# Shaping a minibinder against a Peptostreptococcus russellii DUF4298 protein

The target, a DUF4298 domain-containing protein from Peptostreptococcus russellii, or possibly one domain of it: MKIRNEKYEEQLARVIHMEEICDRVIEALLSKEDVYKNLKILKSQIQELKAYYEGPDWLEDFDADRRELFPKDLKRGILAEDTLYNLLYDVDKVLRIKGK

The starting design, a 93-residue minibinder: SSEEKREEALLGILRVLDSMGLGGPDYNELKKLLIENGGKDVDVEEILDELISKFIEKEKENMDEDETEEIIIEQAKIYRSELSEYILEFIKN

Structure prediction before any mutation:
Amino acid sequence: MKIRNEKYEEQLARVIHMEEICDRVIEALLSKEDVYKNLKILKSQIQELKAYYEGPDWLEDFDADRRELFPKDLKRGILAEDTLYNLLYDVDKVLRIKGK
Amino acid sequence: SSEEKREEALLGILRVLDSMGLGGPDYNELKKLLIENGGKDVDVEEILDELISKFIEKEKENMDEDETEEIIIEQAKIYRSELSEYILEFIKN
């Protein structure tokens, strides 16, 4: 039986928000035109995603997902162990190569 | 509940304003306007215009060599959309 409380609602809202950011970053990385420009447009969102992954919040949400506390139909690919690591690595690669 | 949804909206507004580099005074002023009469008398488009103009002006002052006015305008469109959603969510509840 799931227990829903203020922490659960915070975690759910946070995962939804970070998934939306993740989708925008993926779209920018797959764009046919000027990937560098599109990533610069998302500068603030990328910073949010980095802070999430590098701070305690990602791990808390990862643990909640392992305990099956989120709805089954929730989009939560960012809580897979390597998803954000690989995404942010790809972002940094583009920004480092193009940023003179 | 309605109260919880309003609080979530205010937290979203705070998060977006922080991302824009706008400080506590802008948040406090907007929060005061929204709490008064549940925001029913608020001109949302006017508030958004003011906040977006502040963001654009601030970003133009701090442009780095790889940043263009076009990039700043596109960033502003994202922020405007996000702020609009949270403000309207507050007023709706």

The site on the target is almost entirely helical. One stretch, from Tyr8 to Arg24, mixes acidic residues such as Glu9 and Glu20 with nonpolar ones such as Leu12 and Ala13. Another, from Lys37 to Glu48, sets lysines around the nonpolar Ile41 and Leu42. The binder faces this surface with helix 1, helix 4 and the loop leading into helix 4.

All structures and binding outcomes here come from computation, and none has been measured. Each step makes one swap in the working design, meaning the best design so far, and is compared with it.

## Helix 4 and its loop, near the target's Ile41

Would you class E74Y as affinity-enhancing, affinity-reducing or neutral toward the target?

Prediction: Strongly affinity-reducing. The binder's Glu74, in helix 4, rests against the target's Ile41. Although glutamate ends in a charge, its stem is nonpolar and can cover a hydrophobic neighbour. With tyrosine here, the model finds no reliable placement for the binder. The rigid ring may fit poorly, but there are no dependable new contacts to confirm that. The starting design remains the working design.

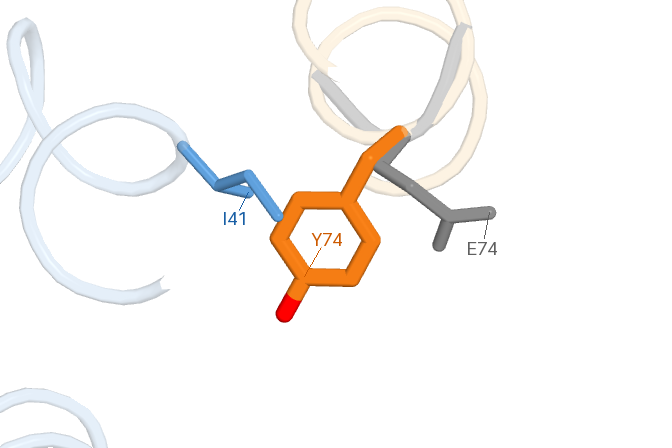
E74Y beside the target's Ile41, with the variant overlaid on the earlier pose, the old side chain in gray, the new one in orange and target residues in blue. These views use one predicted model apiece and draw its polar contacts as dashes; only those that persist from model to model count as bonds in the text.

What is the verdict on E65R: tighter, looser or the same binding?

Prediction: Much looser. The binder's Glu65 lies in the loop before helix 4 and has no lasting contact with the target, yet arginine here leaves the complex without a trustworthy pose. The contacts do not explain this. One possibility is that a positive charge is unwelcome in an acidic loop that approaches the target's lysines. Glu65 stays.

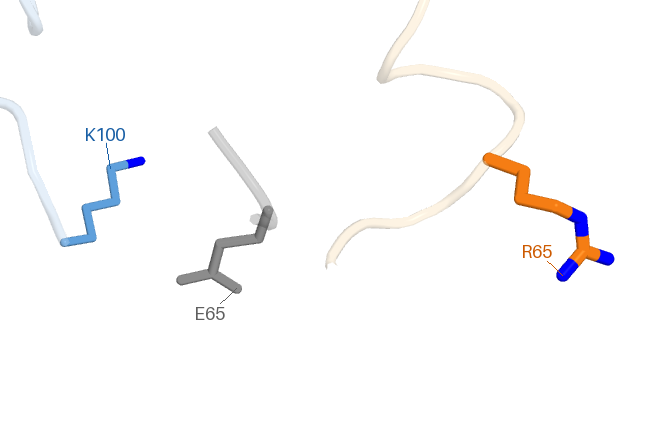
E65R overlaid on the earlier pose, with the target's Lys100.

Briefly, what does E74A do to binding?

Prediction: Impairs it. Alanine cuts the binder's position 74 back to a methyl group, probably too short to cover the target's Ile41, and the binder's placement again becomes uncertain. The computed setback is plain, though smaller than with tyrosine. Since both a bulkier and a smaller residue fare worse, glutamate's reach, flexibility or charge seems to suit this spot, and it is kept.

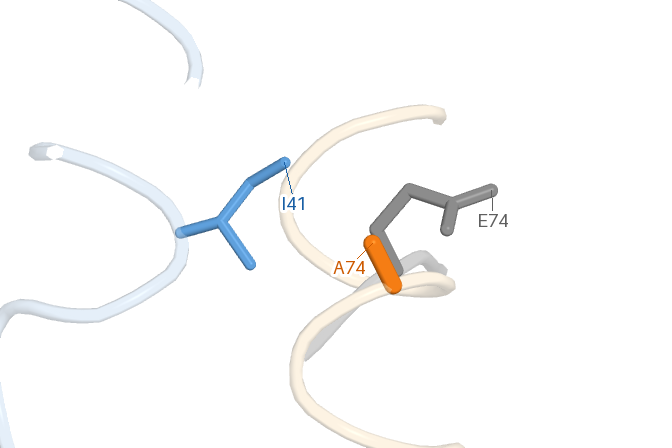
E74A and the target's Ile41.

Could you help me understand how I71F affects the binder's recognition of the target?

Prediction: Recognition suffers badly. The binder's Ile71, a turn earlier in helix 4, nestles against the target's Ile41 and the side chains of Lys37 and Lys40. Phenylalanine is also hydrophobic, but yields no convincing complex. Shape probably matters here, since a broad, flat ring may not fit where a compact, branched chain does. The swap is dropped.

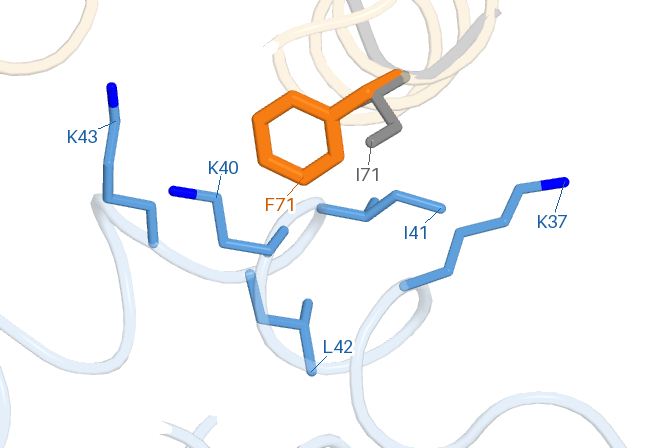
I71F overlaid on the earlier pose, with the target's Lys37, Lys40, Ile41, Leu42 and Lys43.

## Helix 1 and the target's Glu9 to His17

Is R15S affinity-enhancing, affinity-reducing or neutral?

Prediction: Affinity-reducing, by a wide margin. The binder's Arg15 reaches from helix 1 to hydrogen-bond with the target's His17 and form a salt bridge with Glu48, lying against both. Serine has neither the length nor the charge to do this, and the model cannot settle on a pose. Losing that link between the two stretches of the site is a plausible cause. Arg15 is retained.

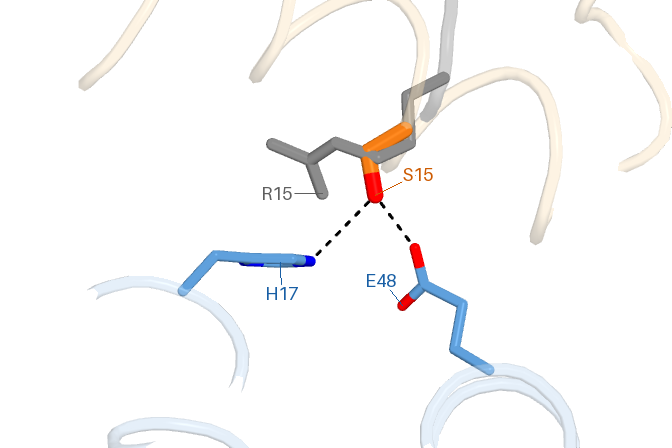
R15S with the target's His17 and Glu48.

Does E8V make binding tighter, looser or the same?

Prediction: Much tighter. The binder's Glu8 sits close to the target's Glu9, where the like charges should repel. Valine removes that charge and packs against the target's Glu9, Leu12 and Ala13, so relief of repulsion and new hydrophobic contact probably both help.

The pose shifts as well. The binder's Glu7 and Leu11 come to rest on the target's Glu9, although Glu7 brings its own negative charge with it. Elsewhere, the binder's Glu67 loses its salt bridge to the target's Lys43, Glu70 stops packing on Lys37, and Gln75 loses its hydrogen bond to the Lys40 backbone. The E8V variant becomes the working design.

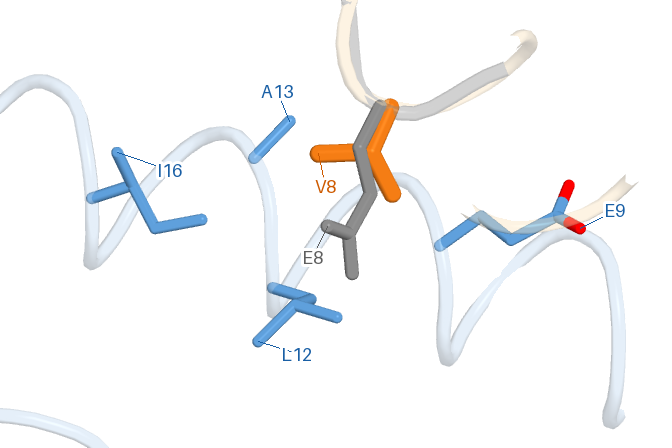
E8V with the target's Glu9, Leu12, Ala13 and Ile16, the old binder overlaid on the new pose.

In short, how does L11Y affect binding?

Prediction: Impairs it. The binder's Leu11 lies against the target's Glu9, Glu10 and Ala13. Tyrosine still touches the glutamates but gives up Ala13, which suggests that leucine fits more closely over that small nonpolar side chain. The working design keeps Leu11.

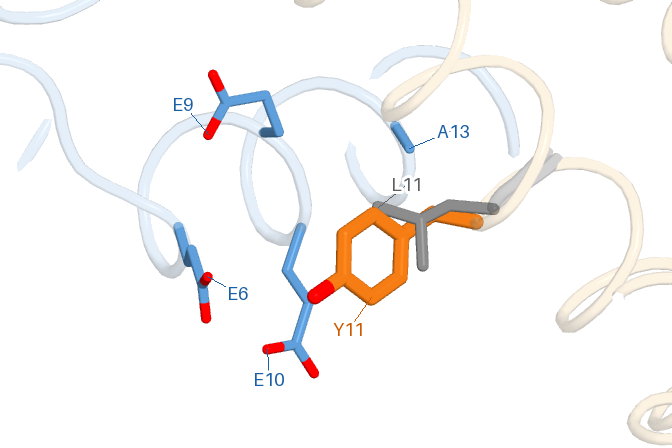
L11Y with the target's Glu6, Glu9, Glu10 and Ala13.

I wonder what V8R does to how well the binder recognises the target.

Prediction: Recognition suffers greatly. Arginine at the binder's position 8 forms a salt bridge with the target's Glu9 and still touches Leu12, but loses valine's packing on Glu9 and Ala13. Polar contacts also rearrange at the far end, where the binder's Glu67 regains the target's Lys43. With valine ahead of both glutamate and arginine, this position appears to need a snug nonpolar fit more than a complementary charge. Val8 stays.

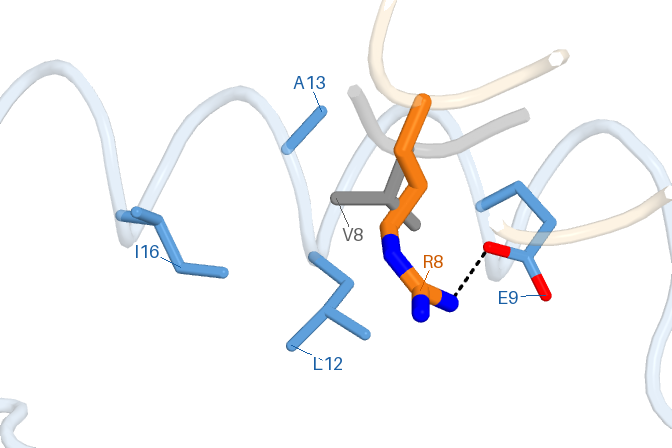
V8R with the target's Glu9, Leu12, Ala13 and Ile16.

## Helix 4 near the target's Arg24

How would you classify I78H: affinity-enhancing, affinity-reducing or neutral?

Prediction: Strongly affinity-reducing. The binder's Ile78 leans on the target's Arg24, whose long stem offers a nonpolar surface. With histidine, no dependable pose emerges. A polar ring is probably a poor substitute for hydrocarbon here, and the swap is not adopted.

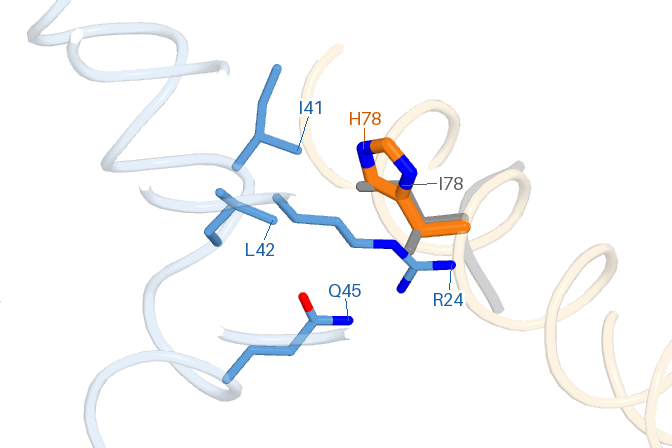
I78H with the target's Arg24, Ile41, Leu42 and Gln45.

And the verdict on E82I: tighter, looser or unchanged?

Prediction: Far looser. The binder's Glu82 packs against the target's Arg24 and forms a salt bridge with it, while sitting near the like-charged Glu20. Isoleucine would remove both attraction and repulsion, and the binder's position becomes unclear. A wholly nonpolar side chain may be ill suited to such charged surroundings, so this need not mean that the salt bridge is essential. Glu82 remains.

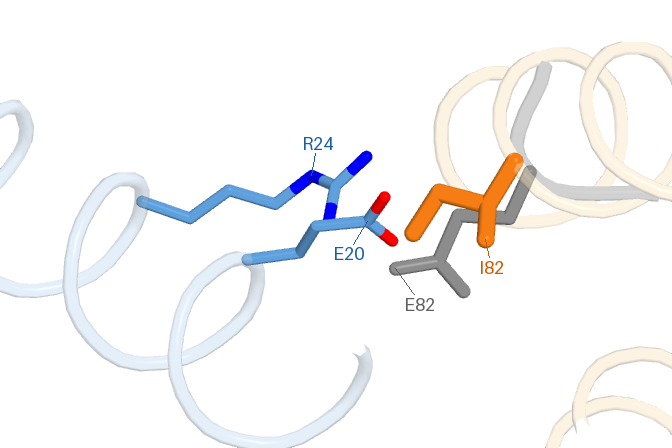
E82I overlaid on the earlier pose, with the target's Glu20 and Arg24.

## Polar contacts with the target's Glu48, Glu20 and Glu9

Briefly, what does S19H mean for binding?

Prediction: Impairs it severely. The binder's Ser19, in helix 1, hydrogen-bonds to the target's Glu48. Histidine preserves that bond and adds packing on Gln45 and Glu48. Further along the helix, however, the binder's Val8 loses touch with the target's Glu9, and Leu11 with Glu10. The larger residue may be nudging helix 1 out of place. Serine is kept.

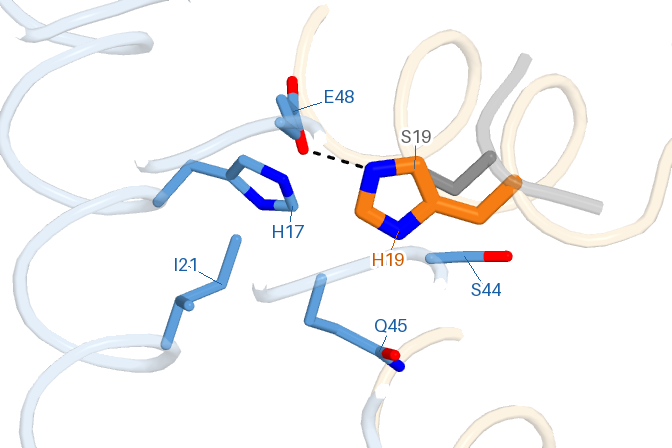
S19H with the target's His17, Ile21, Ser44, Gln45 and Glu48.

Can you explain the effect of E85K on recognition of the target?

Prediction: Recognition improves. The binder's Glu85, in helix 4, sits near the target's Glu20, negative facing negative. Lysine replaces that pairing with a salt bridge, and the other contacts hold steady. Turning repulsion into attraction is the likely reason for the computed gain. The working design now carries E8V/E85K.

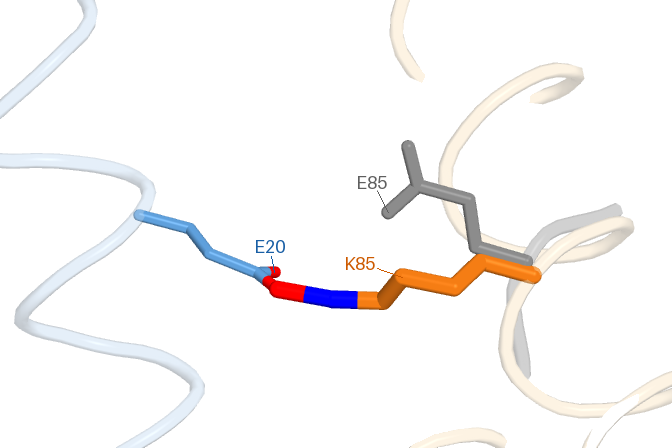
E85K and the target's Glu20.

Does E4K count as affinity-enhancing, affinity-reducing or neutral?

Prediction: Affinity-reducing. The binder's Glu4, near the start of helix 1, packs against the target's Tyr8. Lysine trades this for a salt bridge with the target's Glu9, and another bridge appears between the binder's Asp64 and the target's Lys43. Meanwhile the binder's Val8 slips off the target's Leu12. The lost packing may be worth more than the added charge pairs, since salt bridges exposed to water often contribute little. Glu4 stays.

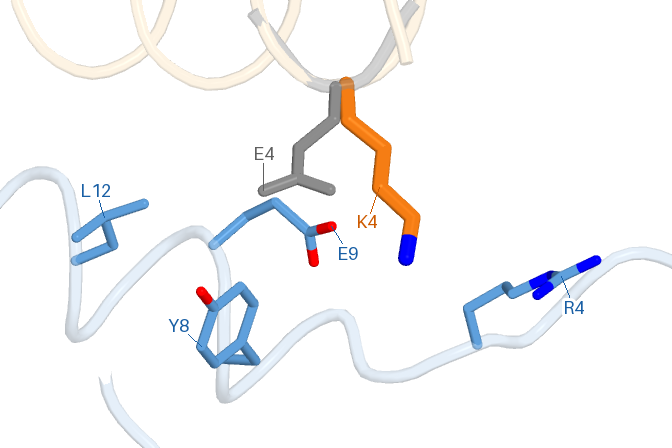
E4K with the target's Arg4, Tyr8, Glu9 and Leu12.

Tighter, looser or the same with S19K?

Prediction: Much looser. Lysine at the binder's position 19 lies against the target's Glu48 but forms no salt bridge, and serine's hydrogen bond is gone. The binder's Tyr79 gains a hydrogen bond to the target's Ser44, while its Leu11 and Glu82 lose their packing on Glu10 and Arg24. Histidine fared poorly even with the Glu48 bond intact, so excess size is the likelier shared problem. Ser19 is retained.

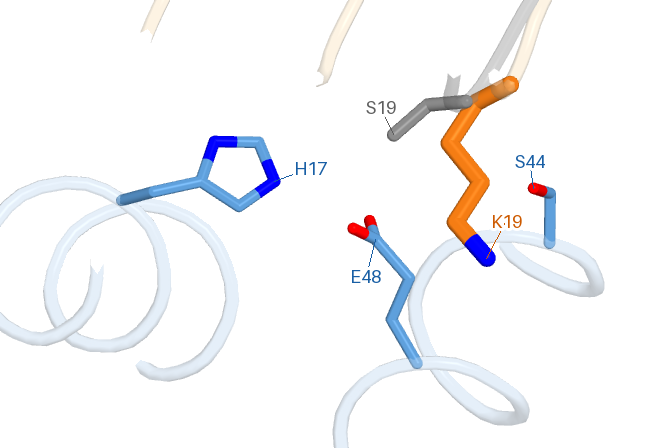
S19K with the target's His17, Ser44 and Glu48.

## Helix 4 and its loop, along the target's Lys40 to Gln45

What does I71E do to binding?

Prediction: Impairs it. In the working design, the binder's Ile71 packs on the target's Ile41. Glutamate abandons that contact for a salt bridge with Lys40. Together with the phenylalanine result, this suggests that a compact hydrophobic side chain serves better here than a ring or a charge. The swap is set aside.

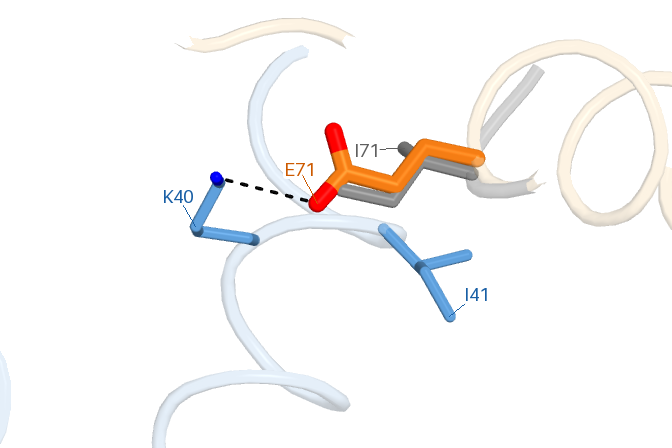
I71E with the target's Lys40 and Ile41.

I wonder how Y79H changes the binder's recognition of the target.

Prediction: Recognition improves. The binder's Tyr79 only grazes the target's Ser44 and Gln45, and histidine does the same, so local contacts do not explain the gain. The differences lie elsewhere. The binder's Ser19 now packs on the target's Glu48, Glu67 pairs with Lys43, and Gln75 moves its hydrogen bond from the backbone of Ile41 to that of Lys40. The binder's Leu11 and Ile71 lose their packing on the target's Glu10 and Ile41. Perhaps the smaller ring lets the helices settle differently. The working design becomes E8V/Y79H/E85K.

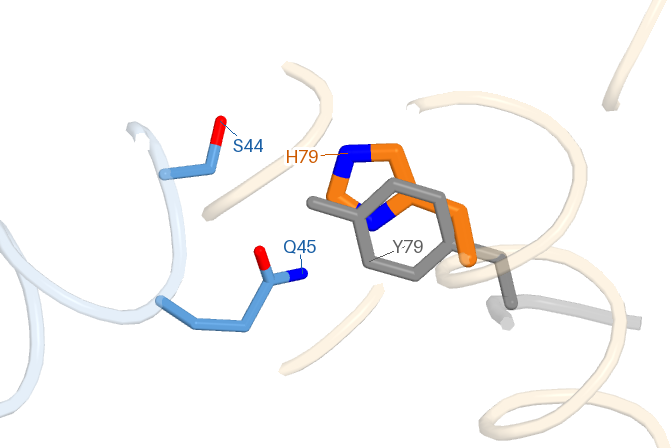
Y79H with the target's Ser44 and Gln45.

Where does D64W fall: affinity-enhancing, affinity-reducing or neutral?

Prediction: Strongly affinity-reducing. The binder's Asp64, in the loop, forms a salt bridge with the target's Lys43, whereas tryptophan finds no stable partner. The binder's Val8, Leu11 and Ile71 recover some packing, but its Ser19 stops packing on the target's Glu48, Ile78 leaves Leu42, and Ser81 loses a hydrogen bond to Arg24. The acidic residue may help hold the loop, and with it helix 4, in position. Asp64 is kept.

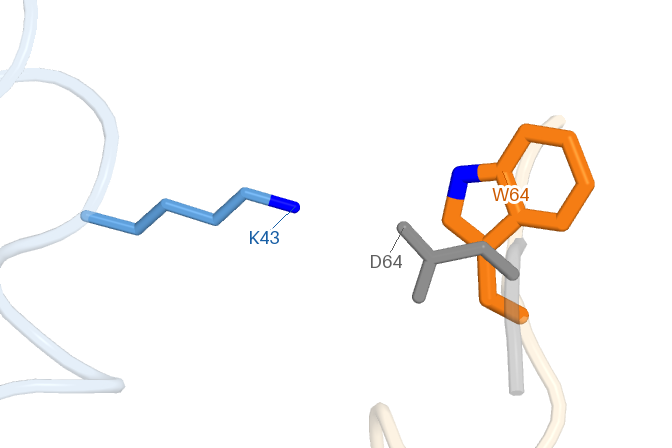
D64W and the target's Lys43.

## Helix 4 facing the target's His17 to Arg24

What is the verdict on E82T: tighter, looser or the same?

Prediction: About the same. In this working design, the binder's Glu82 only brushes the target's His17, Ile21, Arg24 and Gln45, and threonine is similarly distant from His17, Glu20 and Arg24. Small changes elsewhere may offset each other: the binder's Ser19 gains a hydrogen bond to the target's Ser44, Arg15 pairs with Glu10 and Val8 packs on Glu9, while Lys85 stops packing on Glu20. Threonine may be tolerated where isoleucine was not because it is smaller and polar, or because Glu82 no longer bridges to Arg24. The working design is unchanged.

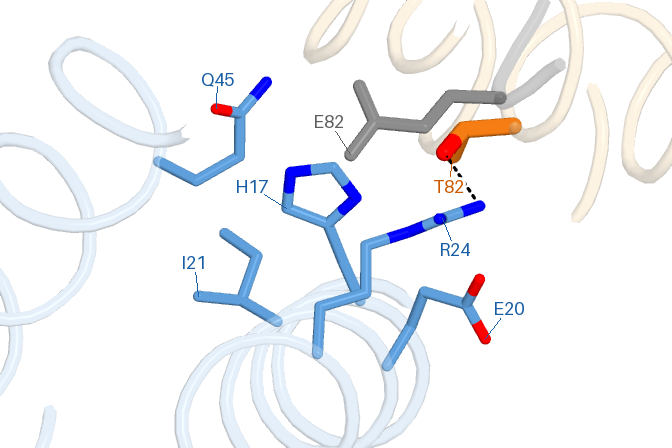
E82T with the target's His17, Glu20, Ile21, Arg24 and Gln45.

## The whole interface

The best design overall carries E8V/Y79H/E85K and is predicted to bind far better than the start, with a confidently modelled interface.

Its sequence: SSEEKREVALLGILRVLDSMGLGGPDYNELKKLLIENGGKDVDVEEILDELISKFIEKEKENMDEDETEEIIIEQAKIHRSELSKYILEFIKN

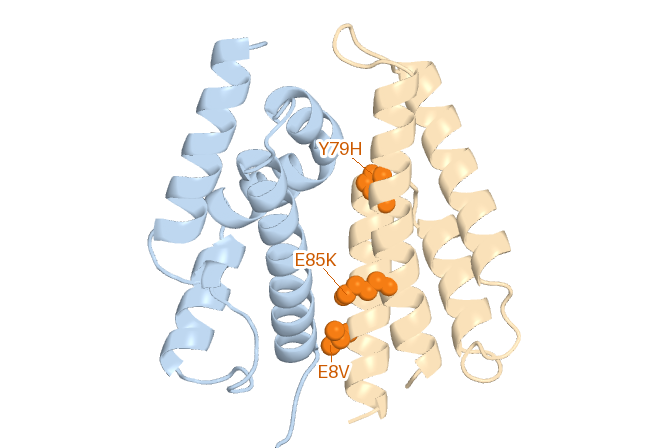
The final complex, with the target in pale blue, the binder in pale orange and the side chains that differ from the start as orange spheres.

## What this target wants from a binder

On helix 1, the predictions favor compact nonpolar side chains, with the binder's Val8 over the target's Leu12 and Ala13, and Leu11 against Glu9 and Ala13. They also favor keeping Glu4, a long Arg15 that reaches the target's His17, and a small Ser19 that hydrogen-bonds to Glu48.

On helix 4, they favor the binder's Glu74 against the target's Ile41, with Gln75 alongside bonding to the Lys40 backbone, and Ile78 on Arg24 and Leu42. Isoleucine is preferred at 71, although its direct contact fades in the final model. Histidine is preferred to tyrosine at 79, and lysine to glutamate at 85, opposite the target's Glu20. Position 82 accepts glutamate or threonine. The loop is best left acidic, with the binder's Asp64 and Glu67 meeting the target's Lys43.

The predictions argue against large rings at the binder's positions 11, 64, 71 and 74, extra bulk at 19, and trimming 15 or 74. They also disfavor salt bridges gained at the cost of packing, as at 4, 8 and 71. The charge reversal they reward removes a repulsion and leaves the surrounding contacts intact.